# Substitutions in a nanobody against ribonuclease P protein

The target was the ribonuclease P protein component from Candidatus Saccharibacteria.

Target sequence: MLERRFRFHGQGGLRWLYRKGRSVSNQHMSLKYSRNASRVHSRFTVVVTKKVYKAAAKRNRIRRRVYEIVRRHWQQIEAPYDIALTVRDPLALVMPPEELSQAVLGLLASARLLKNQQVEGGLK

Starting nanobody, numbered sequentially along the chain: QVQLQESGGGLVQAGGSLRLSCVASGRTSSDDVRVWFRQAPGKERKFVAAIQLTITHVAESVKGRFTISRDNAKNTVHLQMNSLKPEDTAVYYCHSLEYEGDDDYWGKGTQVTVSS

All structures and binding effects described here were computed, and none was measured.

## 1. I55Y

Ile55, in the binder's CDR2, had no stable contact with the target. According to the model, I55Y likely had little effect on binding, and the parent was retained. Tyr55 only grazed target Leu91, so the larger ring apparently added little useful surface.

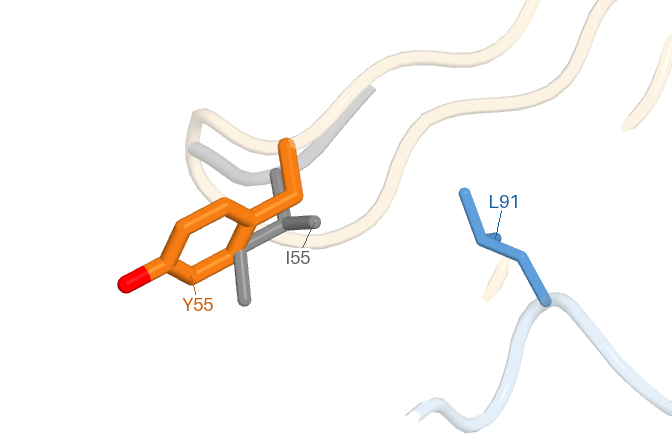
I55Y near target Leu91, with the old side chain in gray, the new one in orange and target residues in blue. The close-ups each come from a single predicted structure, whose polar contacts are dashed; the text follows the consensus of the predictions, so the two can differ.

## 2. Q52G

Gln52 in CDR2 rested against target Pro90. Predicted binding by the Q52G variant surpassed that of the parent, and the substitution was carried forward. Gly52 made only marginal contact with target Leu91, but binder Ile55 now packed against that leucine. Removing the side chain may have let CDR2 settle closer to the target helix.

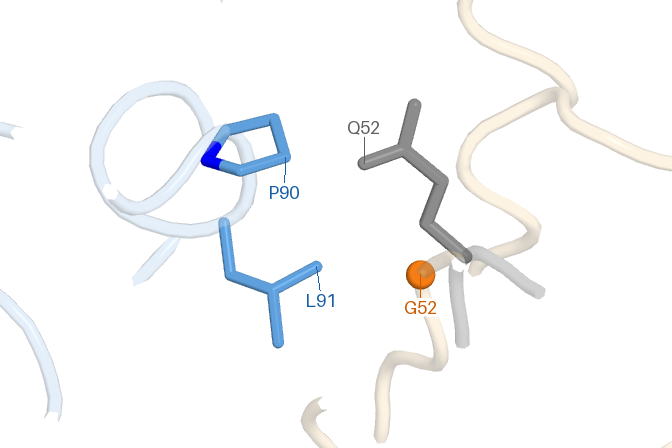
Q52G with target Pro90 and Leu91.

## 3. G52H and E100P

Binder Gly52 lay at the edge of target Leu91, and Glu100 in CDR3 lay against target Lys54. With G52H and E100P, the binder was predicted to hold the target less firmly, and neither was kept.

His52 contacted target Pro90 and Leu91, while Pro100 left Lys54 and only brushed target Lys51 and Val52. Binder Val33 and Phe47 lost their contacts with target Leu91 and Val94, respectively. Renewed bulk at position 52 or the lost lysine contact could each have been responsible.

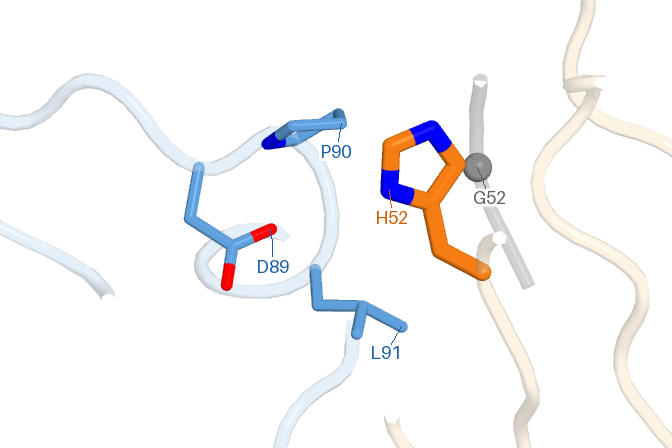
G52H with target Asp89, Pro90 and Leu91.

## 4. A50I

Ala50 in CDR2 placed its methyl group against target Leu91. The computed consequence of A50I was a large loss of binding, and the parent stood. The variant could not be placed on the target with confidence, so no new contacts could be assigned. A branched side chain may simply have been too large for the space.

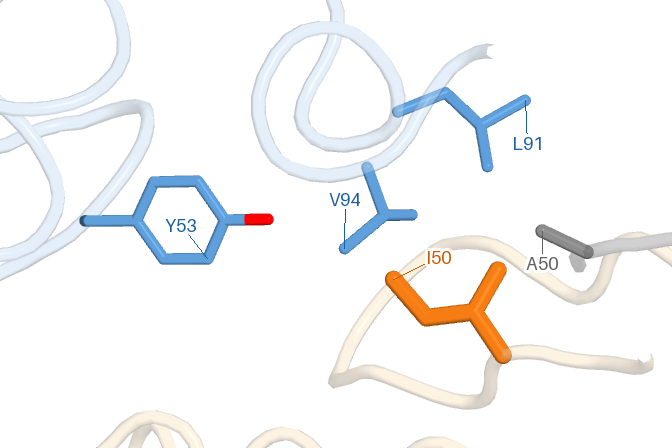
A50I with target Tyr53, Leu91 and Val94.

## 5. Y99D

Tyr99 in CDR3 lay along target Val52, Tyr53 and Lys54 and hydrogen-bonded to the backbone of Lys50, while its main chain paired with target Lys54 and Ala55. The model indicated that Y99D likely diminished binding greatly, and it was discarded.

Asp99 kept the main-chain pairing and formed a salt bridge with Lys54, but lost contact with Lys50, Val52 and Tyr53. Binder Ile55 also separated from target Leu91. The charge pair apparently could not replace the packing of the ring.

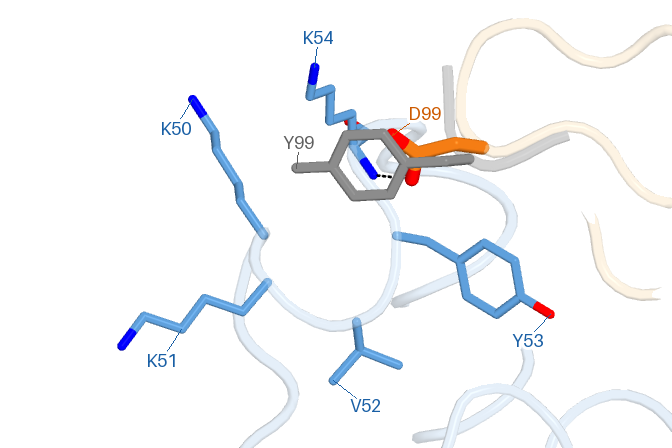
Y99D with target residues Lys50 through Lys54.

## 6. I55L and Y99H

Binder Ile55 touched target Leu91, and Tyr99 covered the target loop from Lys50 to Ala55. Modelled binding by the variant carrying I55L and Y99H resembled that of the parent, which was retained.

Leu55 lay against target Asp89 instead. His99 preserved the main-chain pairing and the packing with Tyr53 and Lys54, and hydrogen-bonded to the backbone of target Lys51. A smaller aromatic ring seemed adequate, although the two substitutions could have offset each other.

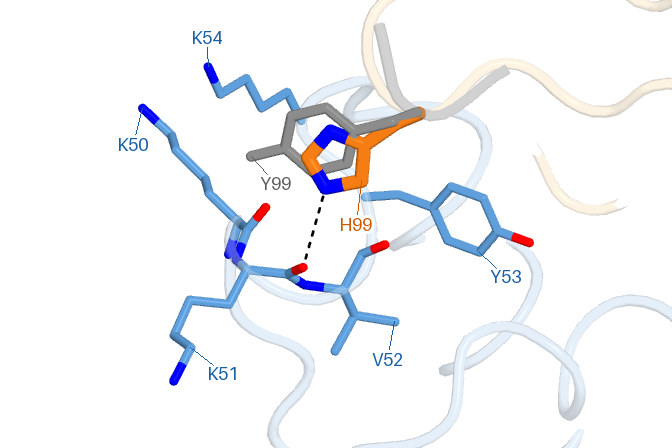
Y99H with target residues Lys50 through Lys54.

## 7. I55S

In the parent, Ile55 still made a nonpolar contact with target Leu91. With I55S, the binder was expected to hold the target more firmly, and this variant became the parent. Ser55 exchanged that contact for a hydrogen bond to target Asp89. A short hydroxyl side chain probably suited the carboxylate better than the bulkier residues tried here.

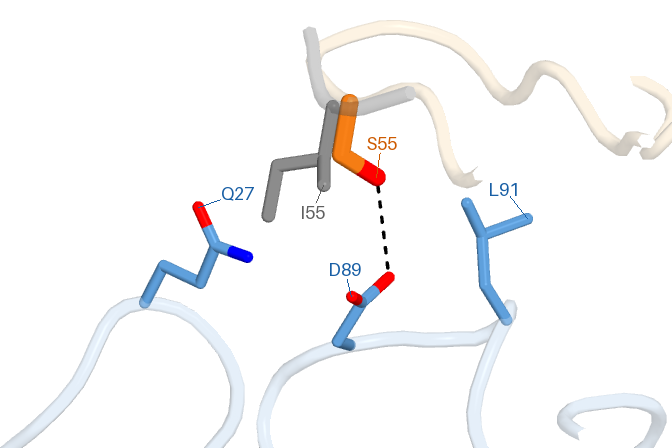
I55S with target Gln27, Asp89 and Leu91.

## 8. H57P and E98K

His57 in CDR2 contacted target Met95 and hydrogen-bonded to target Glu99, while Glu98 in CDR3 bonded through its backbone to target Lys58. Together, H57P and E98K sharply worsened predicted binding, and both were dropped.

Pro57 touched target Leu91 but lost both histidine contacts, and binder Val35, Glu60 and Leu97 each lost an interaction. Lys98 kept the backbone bond, though it brought positive charge near Lys58. Distortion by proline and charge repulsion were both plausible causes.

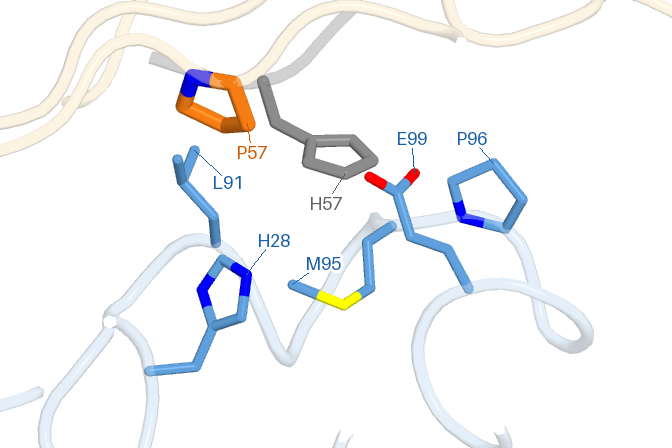
H57P with target Leu91, Met95 and Glu99.

## 9. E98P and G101T

Glu98 and Gly101 in CDR3 both hydrogen-bonded to target Lys58 through their backbones. Judging by the model, E98P with G101T likely enhanced binding, and both were carried forward.

The two bonds persisted. Binder Asp102 gained packing against target Ala57 and a hydrogen bond to its backbone, and the main chain of binder Asp103 reached Lys58, although Glu100 no longer packed against target Lys54. Proline and threonine restrict backbone motion and may have steadied the loop, but their contributions were not separated.

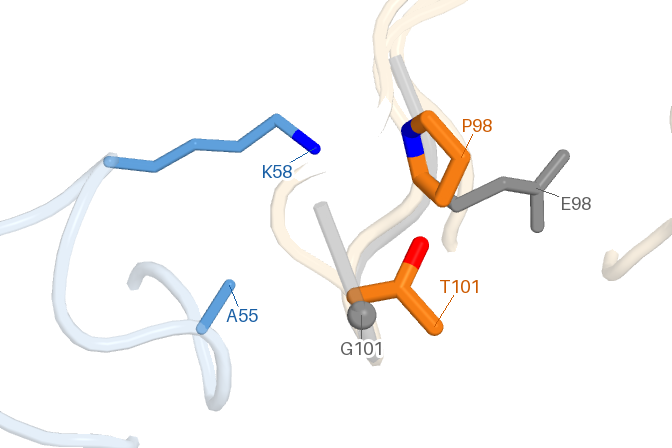
E98P and G101T with target Ala55 and Lys58.

## 10. L97D

Leu97 in CDR3 sat against target Lys58 and Leu93. Computed binding by the L97D variant was similar to that of the parent, which remained in place. Asp97 kept both contacts and added a salt bridge to Lys58, but binder Asp104 lost its bridge to target Arg61. The gain and loss may have cancelled.

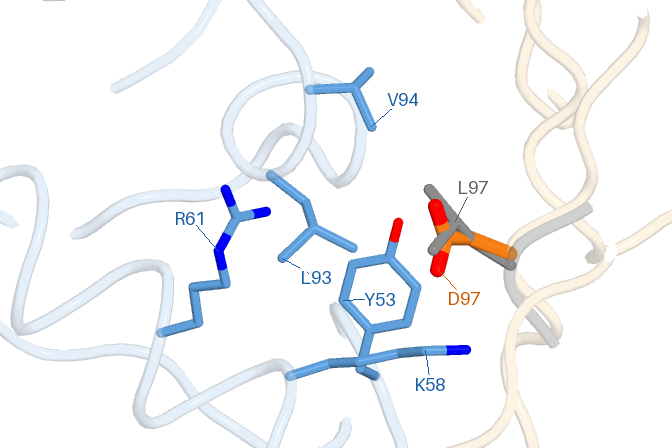
L97D with target Lys58, Arg61 and Leu93.

## 11. Y99F and E100Y

Binder Tyr99 lined the target loop and bonded to its Lys50 backbone, while Glu100 now formed a salt bridge with target Lys54. With Y99F and E100Y, the binder was predicted to hold the target about as firmly, and neither was adopted.

Phe99 lost the Lys50 bond but retained the ring packing and main-chain pairing. Tyr100 lay against Lys54, and binder Leu97 gained contact with target Val94. The added packing may have balanced the lost polar interactions.

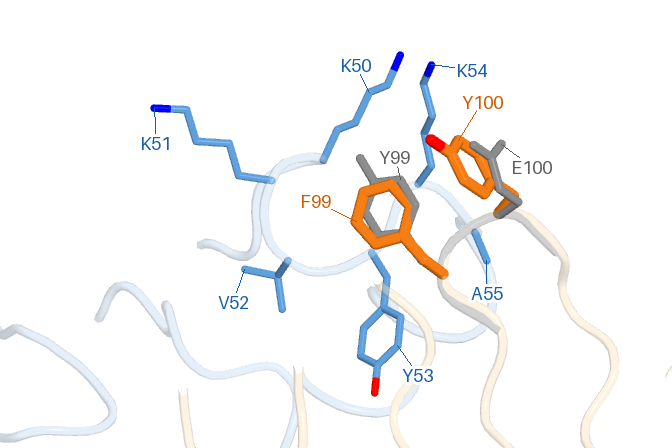
Y99F and E100Y with target residues Lys50 through Ala55.

## 12. V33F and D102Y

Val33 in CDR1 contacted target Tyr53, Pro90 and Leu91, and Asp102 in CDR3 engaged target Ala57. The modelled effect of V33F with D102Y was much weaker binding, and the parent was kept.

Phe33 lost Tyr53, and Tyr102 only skimmed the target, without the bond to Ala57. Binder Val35, Ala50 and Ser55 parted from target Val94, Leu91 and Asp89, respectively. The phenyl ring may have wedged these surfaces apart, although D102Y could also have contributed.

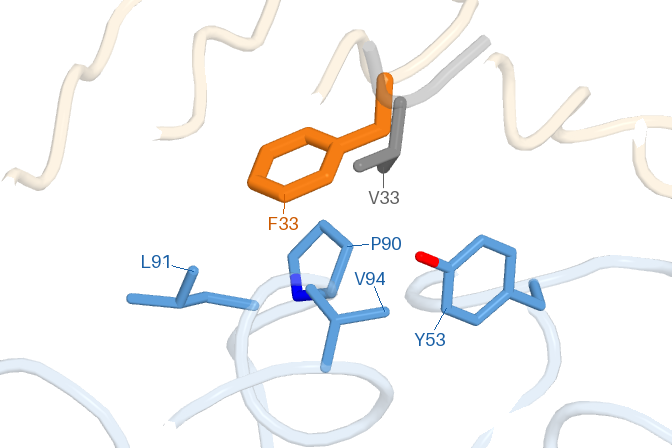
V33F with target Tyr53, Pro90, Leu91 and Val94.

## 13. Y99F

Made alone, Y99F removed the hydroxyl that linked binder Tyr99 to the backbone of target Lys50. The model suggested that this likely left binding unchanged, and tyrosine was retained. Phe99 preserved all the other contacts, implying that the ring mattered more than its hydroxyl.

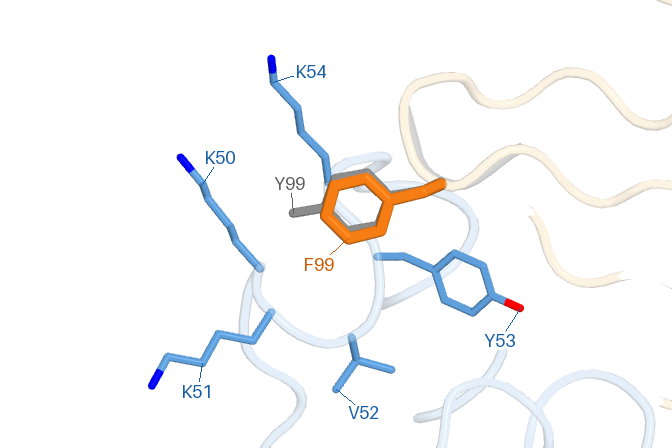
Y99F with target residues Lys50 through Lys54.

## 14. V33M and D103Y

Binder Val33 sat among target Tyr53, Pro90 and Leu91, and the backbone of Asp103 bonded to target Lys58. Predicted binding by the variant with V33M and D103Y trailed that of the parent, and it was set aside.

Tyr103 kept the backbone bond. Met33 lost Tyr53, and binder Ala50 and Ser55 again lost their partners. The resemblance to the Phe33 variant pointed to crowding at position 33, though neither substitution there was tested alone.

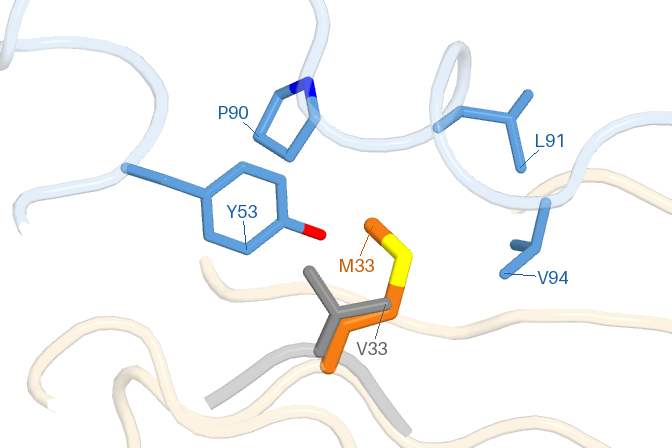
V33M with target Tyr53, Pro90, Leu91 and Val94.

## 15. H57N

Binder His57 touched target Met95 and hydrogen-bonded to target Glu99. With H57N, the modelled binder held the target about as firmly, and the parent stayed. Asn57 kept the hydrogen bond but lost Met95, while binder Leu97 gained target Val94. A polar partner for Glu99 appeared to be sufficient here.

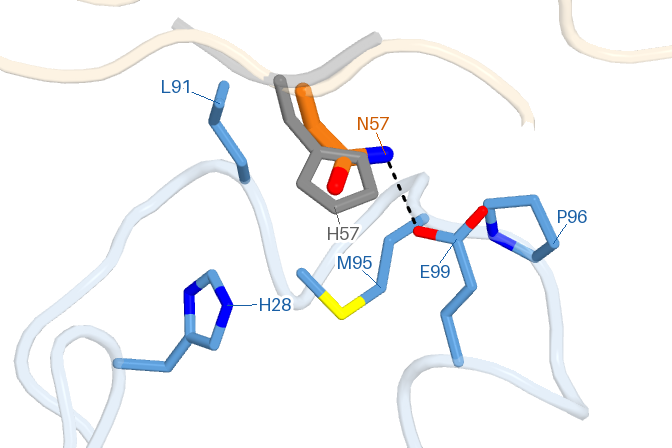
H57N with target Met95 and Glu99.

## 16. L97I and P98V

Binder Leu97 contacted target Lys58 and Leu93, and the Pro98 backbone bonded to Lys58. Under L97I and P98V, predicted binding held steady, and neither was carried forward.

Ile97 additionally reached target Tyr53 and Val94, and Val98 kept the backbone bond. However, binder Val35 lost Val94 and Asp102 lost target Ala57, which may have offset the broader packing.

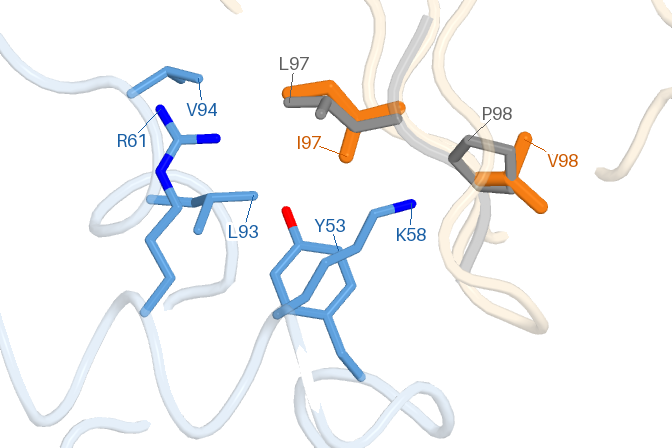
L97I and P98V with target Tyr53, Lys58, Leu93 and Val94.

## 17. S55A and L97R

Binder Ser55 hydrogen-bonded to target Asp89, and Leu97 rested on target Lys58 and Leu93. By the model's account, S55A with L97R likely diminished binding, and the parent was retained.

Ala55 lacked the hydroxyl needed for that bond. Arg97 touched target Leu93 and Val94 but lay near the positively charged target Arg61, whose salt bridge with binder Asp104 disappeared. The missing bond, repulsion or both could explain the decline.

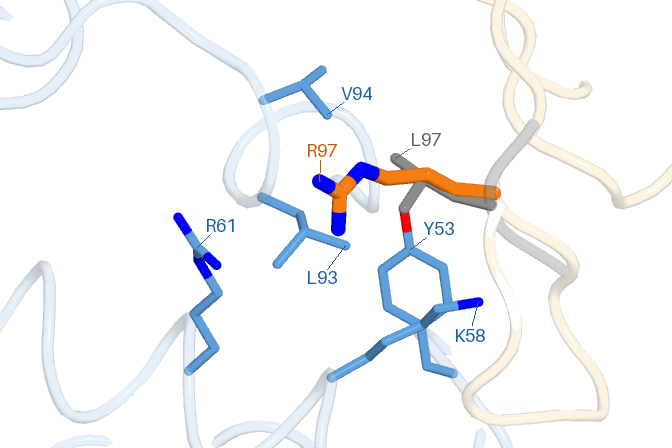
L97R with target Arg61, Leu93 and Val94.

## Final design and interface preferences

The best design was variant 9, which carried Q52G, I55S, E98P and G101T. Its interface was modelled with confidence, and its predicted binding was far better than that of the starting nanobody.

Final sequence: QVQLQESGGGLVQAGGSLRLSCVASGRTSSDDVRVWFRQAPGKERKFVAAIGLTSTHVAESVKGRFTISRDNAKNTVHLQMNSLKPEDTAVYYCHSLPYETDDDYWGKGTQVTVSS

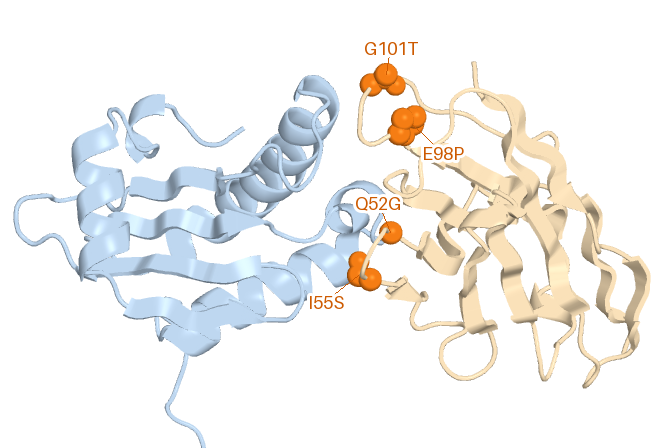
The final complex, with the target in pale blue, the binder in pale orange and side chains that differ from the start as orange spheres.

Around target Pro90, Leu91 and Val94, the predictions favored a close-fitting nonpolar surface formed by binder Val33, Val35, Phe47 and Ala50, with glycine at position 52. Beside it, they favored serine at binder position 55 for target Asp89 and a hydrogen-bonding histidine or asparagine at 57 for target Glu99.

In CDR3, they favored an aromatic ring at position 99 against target Tyr53 and Lys54, and a loop containing Pro98 and Thr101 that presented its backbone to target Lys58. Binder Asp102 and Asp104 extended this surface to target Ala57 and Arg61.

The predictions argued most directly against added bulk at binder position 50 and replacing the ring at 99 with aspartate. On the weaker evidence of paired substitutions, they also disfavored large side chains at 33 and 52, proline at 57 or 100, and positive charge at 97 or 98.